Single edits to a nanobody designed against a YjgF-like protein from Wallemia mellicola

The site on this target, a YjgF-like protein from Wallemia mellicola, mixes aromatic and aliphatic side chains with carboxylates, amides and exposed backbone. A binder must cover the nonpolar surface without stripping water from polar groups and leaving them unpaired. The binder here is a nanobody of 119 residues. All structures and outcomes are computed rather than measured, with each change in binding reflecting how a structure prediction rates that variant's interface.

Target sequence, possibly one domain of the protein: MASLQYVADSSEYDNFARSNFNYSQGVKLGNGIVKCSGQGGWEDNGDLAGKDTSEQIEKAFKNVDRVLRKAGCNGWQDVYSVRSYHVELKKYLDKFVEVFKQWTPNHQPIWTCIGVTELGAPNMNVEIEVEAYNKNA

Starting nanobody: QVQLQESGGGLVQAGGSLRLSCAASGSTSMIIGMGWYRQAPGKLRELVAAINFDGNPKYADSVKGRFTISRDNAKNTVYLQMNSLKAEDTAVYYCNARLIFLVPGNDYWGQGTQVTVSS

Residues are numbered sequentially along each chain, not by an antibody convention. In the starting model, the binder's Met30 and Ile32 in CDR1 and Phe53 in CDR2 lie against a helical stretch of the target between Glu12 and Phe21. CDR3 also touches this stretch and continues along the target loop from Trp42 to Lys51. Each trial makes one edit to the template, meaning the best design so far, and is compared with it.

Trial 1. In the I100V variant, the binder's predicted hold on the target is stronger. Ile100, in CDR3, rests against the target's Tyr13, Phe16, Phe21 and Gly46. Valine keeps the contacts with the aromatic rings and, in this model, gives up the one with Gly46. It is likewise nonpolar and β-branched but one carbon shorter, so it may fit the aromatic cluster with less crowding. I100V enters the template.

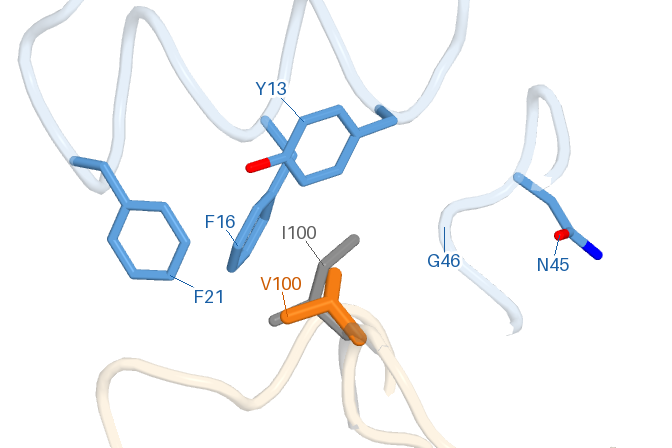
I100V beside the target's Tyr13, Phe16, Phe21, Asn45 and Gly46, with the old side chain in gray, the new one in orange and target residues in blue. The close-ups each come from a single predicted structure, whose polar contacts are dashed; the description keeps to bonds found in a majority of the models.

Trial 2. Swapping in M30Y is expected to leave the nanobody about as good a binder of the target. Met30, in CDR1, lies against the target's Phe21. Tyrosine preserves that contact and adds a hydrogen bond to the backbone of the target's Gly120. The new bond may do little more than replace bonds to water, leaving the shared contact with Phe21 as the main contribution. The template keeps Met30.

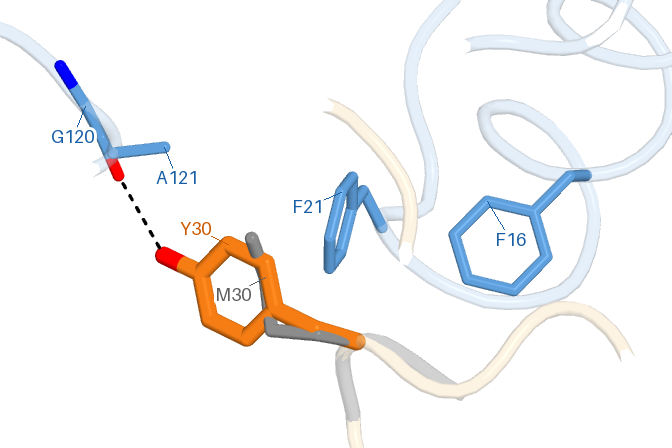
M30Y with the target's Phe16, Phe21, Gly120 and Ala121.

Trial 3. Once L102S is in the sequence, predicted affinity is higher. Leucine and serine at this CDR3 position make the same backbone-to-backbone hydrogen bond with the target's Leu48. The differences appear in the other binder loops: Ser29 gains a backbone hydrogen bond to the target's Asn20, Phe53 gains one to Glu12, and Asn52 comes to rest against Glu12. Replacing a bulky side chain that had no evident partner with a small, neutral one may let the whole binder settle closer to the helical stretch. L102S is carried forward alongside I100V.

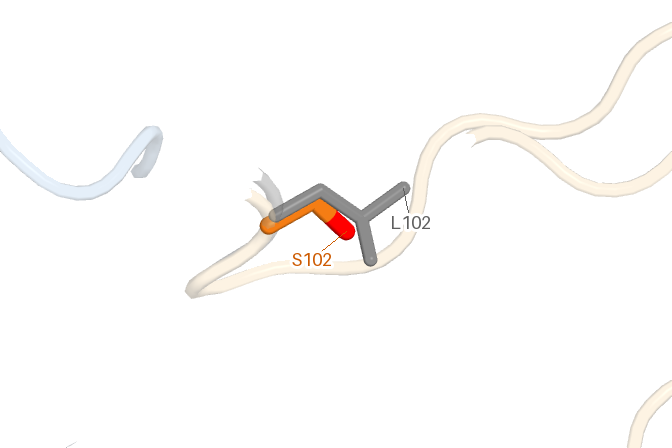
L102S, with no target residue near enough to be drawn.

Trial 4. In the N52I variant, the modelled hold on the target is much weaker. Asn52, in CDR2, sits against the target's Glu12. With isoleucine there, the complex cannot be placed with confidence, so no new contacts can be described. A branched hydrocarbon is plausibly a poorer neighbor for a carboxylate than a compact amide, and it may also disturb the shape of CDR2. Asn52 stays.

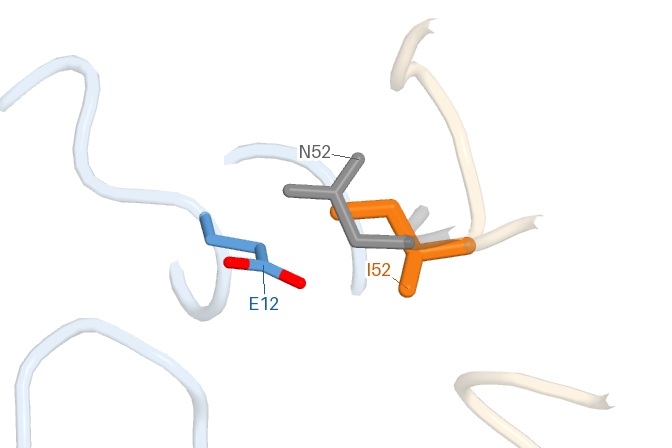
N52I next to the target's Glu12.

Trial 5. Swapping in I32P is predicted to make the nanobody a far weaker binder. Ile32, in CDR1, lies against the target's Glu12 and Phe16, whereas the proline variant yields no reliable binding arrangement. Proline removes a backbone NH, restricts the main chain and reaches less far than isoleucine, any of which could spoil the fit at this spot. The edit is discarded.

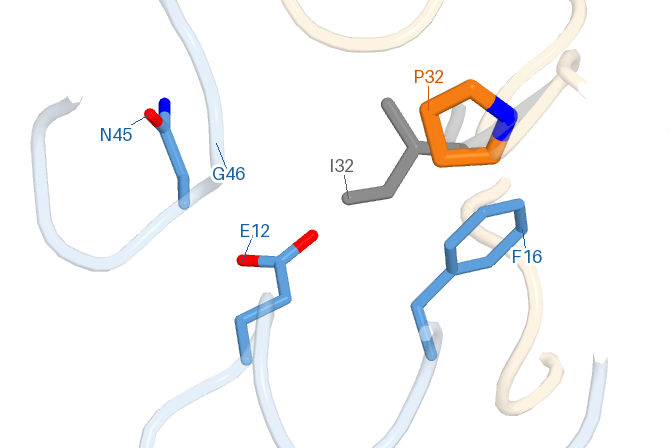
I32P among the target's Glu12, Phe16, Asn45 and Gly46.

Trial 6. With S102D in the sequence, computed affinity is lower. Aspartate retains the backbone pairing of Ser102 with the target's Leu48 and adds a hydrogen bond to Asn123. Elsewhere, the binder's Pro104 gains contact with the target's Asp47, but Phe101 loses Leu48 and Asp54 loses Glu12. The charged group may pull CDR3 out of its better position or be costly to shield from water. Since leucine also ranks below serine, this position appears to prefer something both small and uncharged. The template retains Ser102.

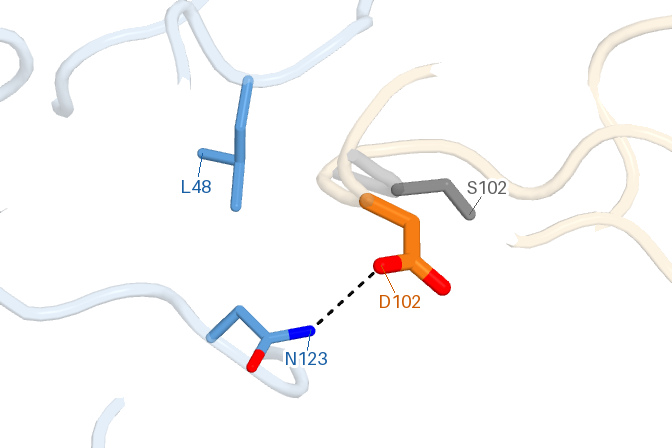
S102D with the target's Leu48 and Asn123.

Trial 7. In the I32Y variant, the binder's grip is predicted to be weaker. Tyrosine keeps the contacts of Ile32 with the target's Glu12 and Phe16, reaches Asn45, and forms hydrogen bonds to Glu12 and the Asn45 backbone. However, the contacts that arrived with L102S disappear: Ser29 with Asn20, and Asn52 and the Phe53 backbone with Glu12. The larger ring probably props the neighboring loops away from the target, at a cost greater than its local gains. Ile32 remains.

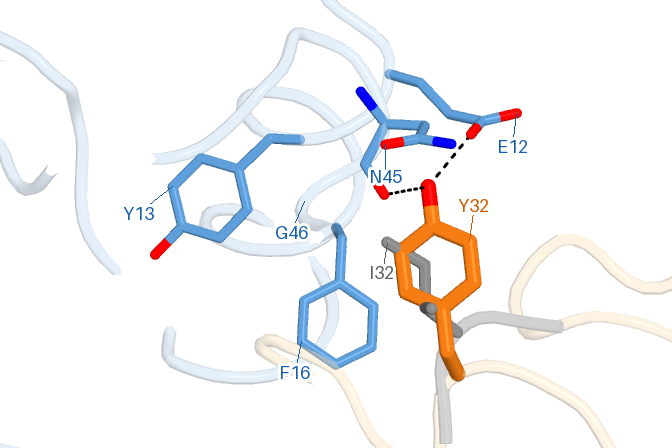
I32Y with the target's Glu12, Tyr13, Phe16, Asn45 and Gly46.

Trial 8. Swapping in R98Q is expected to leave the nanobody a much weaker binder. Arg98, in CDR3, forms salt bridges with the target's Glu12 and Asp47 and a hydrogen bond to the backbone of Asn45, linking the helical and loop parts of the site. The glutamine variant has no dependable modelled pose. Glutamine can donate hydrogen bonds, but it is shorter and neutral, which suggests that the reach and positive charge of arginine are needed between these carboxylates. The template keeps Arg98.

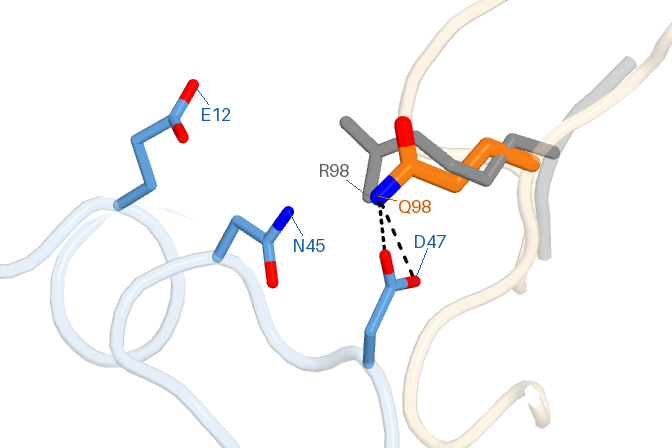
R98Q with the target's Glu12, Asn45 and Asp47.

Trial 9. Once I31Y is introduced, predicted affinity is lower. Ile31, in CDR1, only grazes the target's Phe16 and Asn20, and tyrosine grazes Phe16 alone. So small a difference in contacts does not readily explain the outcome. Isoleucine may instead help to shape the loop that presents its neighbors to the target. The edit is not adopted.

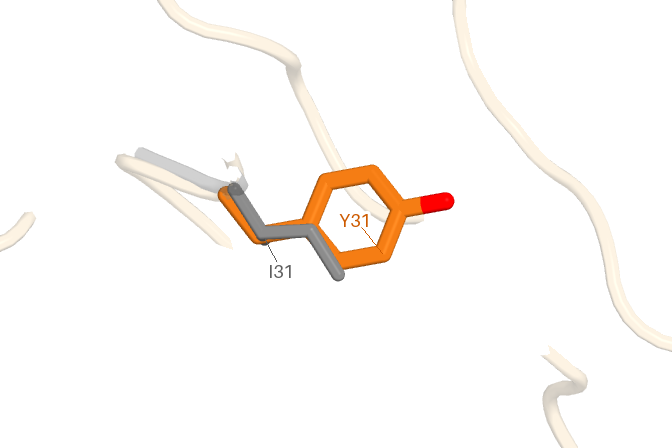
I31Y, with no target residue close enough to appear.

Trial 10. In the P104K variant, the computed hold on the target is essentially unchanged. In the template, Pro104 of CDR3 merely brushes the target's Leu48, and lysine makes no consistent contact at all. The position appears to lie at the rim of the interface, where a flexible, charged side chain can stay in water with little effect. The template continues with Pro104.

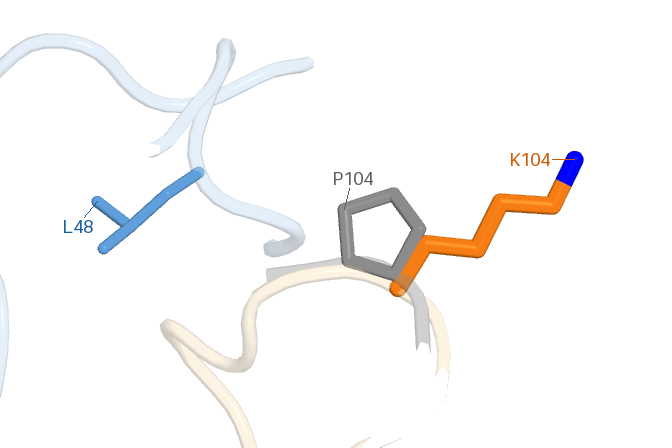
P104K near the target's Leu48.

Trial 11. Swapping in I31M is predicted to weaken binding. Like tyrosine, methionine keeps a faint contact with the target's Phe16 and loses the one that Ile31 has with Asn20. The backbone hydrogen bonds from the binder's Ser29 to Asn20 and from Phe53 to Glu12 also go, as does the contact of Asn52 with Glu12. Nonpolar character alone seems insufficient here, and the β-branched shape of isoleucine may be what supports CDR1. Ile31 is retained.

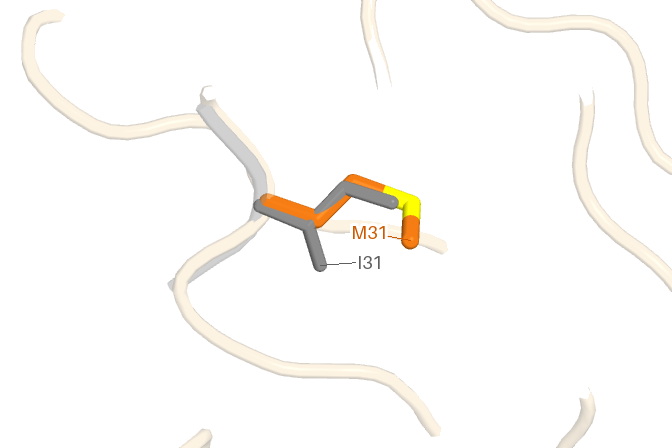
I31M, shown without target residues because none lies close enough.

Trial 12. With V103L in place, modelled affinity is lower. Val103, in CDR3, lies on the target's Leu48, Gly50 and Lys51. Leucine touches all of these and Asn123 as well, but the binder's Ser29 loses its bond to Asn20, Phe53 loses its backbone bond to Glu12, and Asn52 parts from Glu12. Extra length at this end of the interface may tilt the binder away from the helical stretch. Val103 stays.

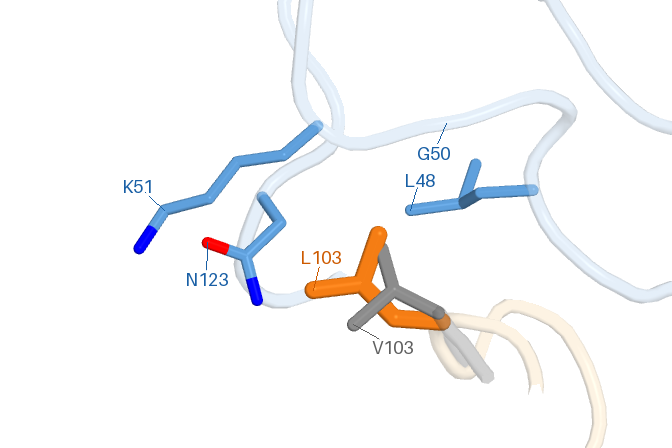
V103L against the target's Leu48, Gly50, Lys51 and Asn123.

Trial 13. In the N52Y variant, the predicted hold is far weaker. Asn52 contacts the target's Glu12, while the tyrosine variant, like the isoleucine one, gives no trustworthy pose. Tyrosine offers a hydrogen-bond donor, but at the end of a large ring. The two results together suggest that this position needs a compact polar side chain, either to fit beside Glu12 or to maintain CDR2. The template is unchanged.

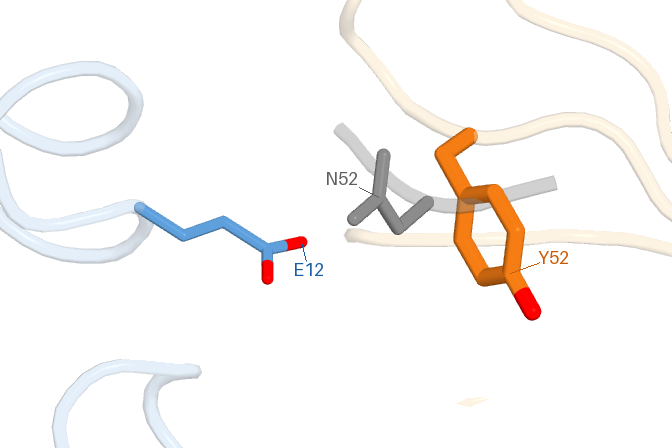
N52Y beside the target's Glu12.

Trial 14. Swapping in D54H is expected to make the nanobody a much weaker binder. Asp54, in CDR2, contacts the target's Glu12 and forms a hydrogen bond with Asn15, whereas histidine only skims Asn15. The binder's Val103 picks up a contact with Asn123, but the Ser29 bond to Asn20, the Phe53 backbone bond to Glu12 and the Asn52 contact with Glu12 are lost. The short carboxylate probably secures CDR2 by accepting a hydrogen bond from the Asn15 amide, in a geometry the imidazole ring does not reproduce. Asp54 is kept.

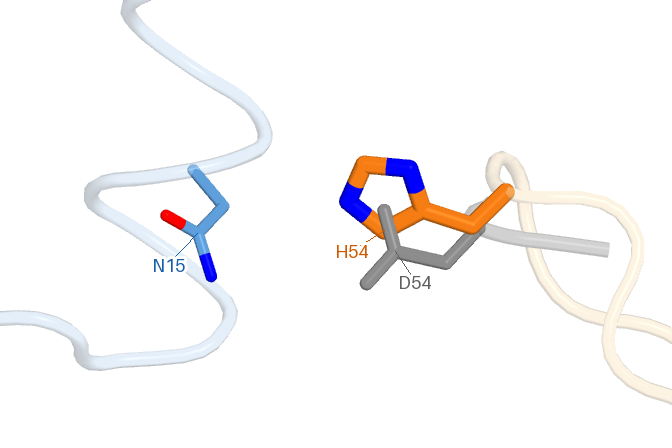
D54H near the target's Asn15, with the old binder superimposed on the new pose.

Trial 15. Once F53Y is in the sequence, predicted affinity is lower. Phe53, in CDR2, spreads across the target's Glu12, Asn15, Phe16, Ser19 and Asn20. Tyrosine keeps the backbone bond to Glu12 and the contacts with Glu12, Asn15 and Phe16, but trades packing on Ser19 and Asn20 for a hydrogen bond to Asn20. The binder's Ser29 meanwhile loses its own bond to Asn20, so the added hydroxyl may displace an existing partner while loosening the fit of the ring. Phe53 remains.

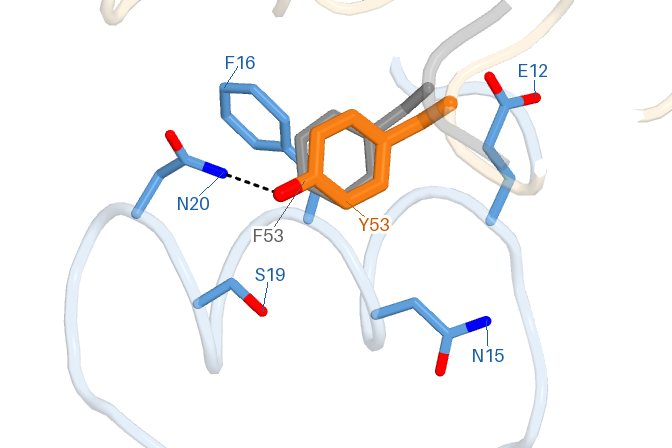
F53Y over the target's Glu12, Asn15, Phe16, Ser19 and Asn20.

Trial 16. In the S29L variant, the modelled hold on the target is stronger. Ser29, in CDR1, contributes a backbone hydrogen bond to the target's Asn20. Leucine preserves this bond and adds side-chain packing on Asn20 and Phe21. The gain probably comes from covering more of the aromatic patch without disturbing established contacts. S29L joins I100V/L102S in the template.

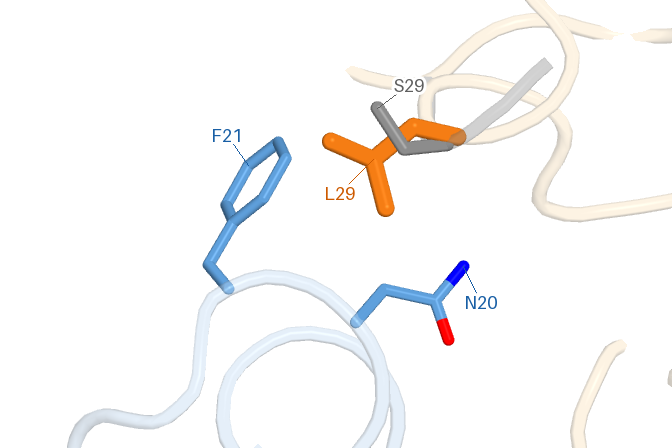
S29L with the target's Asn20 and Phe21.

Trial 17. Swapping in I31P is predicted to leave the nanobody a far weaker binder. Ile31 lightly touches the target's Phe16 and Asn20, and proline just reaches Phe16. Its neighbors rearrange: the binder's Leu29 loses the backbone bond to Asn20, and Met30 moves from Phe21 to Phe16 and Asn20. Proline appears to reshape CDR1, consistent with the structural role for Ile31 suggested by the tyrosine and methionine variants. The edit is dropped.

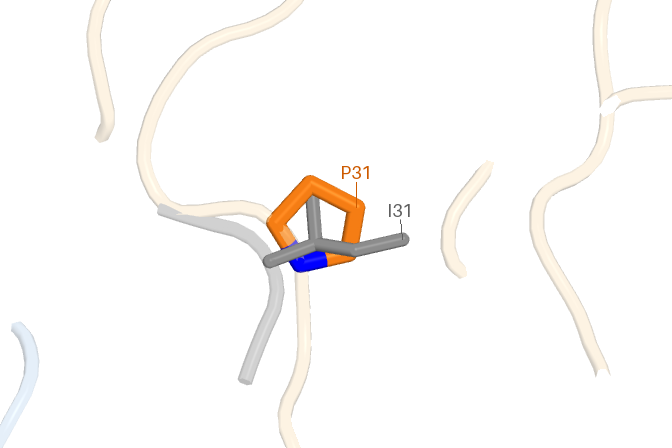
I31P, with no target residue near enough to be shown.

The best design overall is S29L/I100V/L102S. It is predicted to bind far better than the starting nanobody, although confidence in its modelled interface is only moderate.

Final nanobody: QVQLQESGGGLVQAGGSLRLSCAASGSTLMIIGMGWYRQAPGKLRELVAAINFDGNPKYADSVKGRFTISRDNAKNTVYLQMNSLKAEDTAVYYCNARLVFSVPGNDYWGQGTQVTVSS

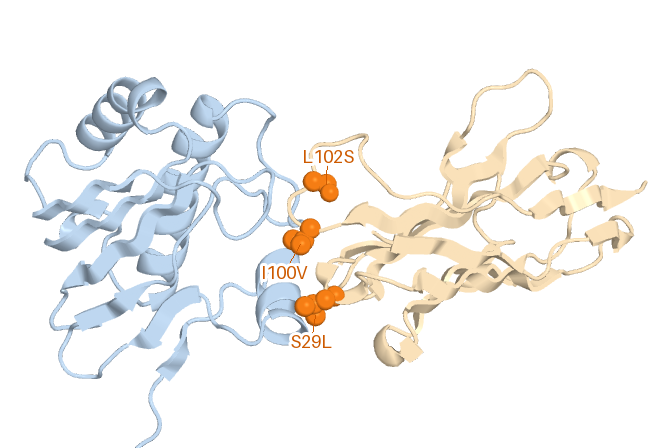
The whole final complex, with the target in pale blue, the binder in pale orange and the side chains that differ from the start as orange spheres.

Against the target's aromatic patch of Tyr13, Phe16 and Phe21, the predictions favor closely fitted nonpolar side chains: leucine at binder position 29, isoleucine at 32, phenylalanine at 53 and valine at 100, with methionine or tyrosine at 30. The binder's Phe101, never varied, contacts the target's Tyr13, Phe21, Trp42, Leu48, Ala121 and Met124 in the final model. Its backbone pairs with Gly46 and that of Ser102 with Leu48, and this part of CDR3 does best with a small, neutral residue at 102 and valine at 103. For the polar part of the site, the predictions favor Arg98 between the target's Glu12 and Asp47, a compact Asn52 beside Glu12, and Asp54 paired with Asn15. Ile31 is worth preserving despite its slight contact, whereas position 104 tolerates lysine.

The predictions disfavor removing the charge at 98, proline at 31 or 32, and larger side chains at 32, 52, 53, 54 or 103. A new hydrogen bond or contact is not enough in itself, particularly when it comes at the expense of the binder's backbone bonds to the target's Glu12 and Asn20.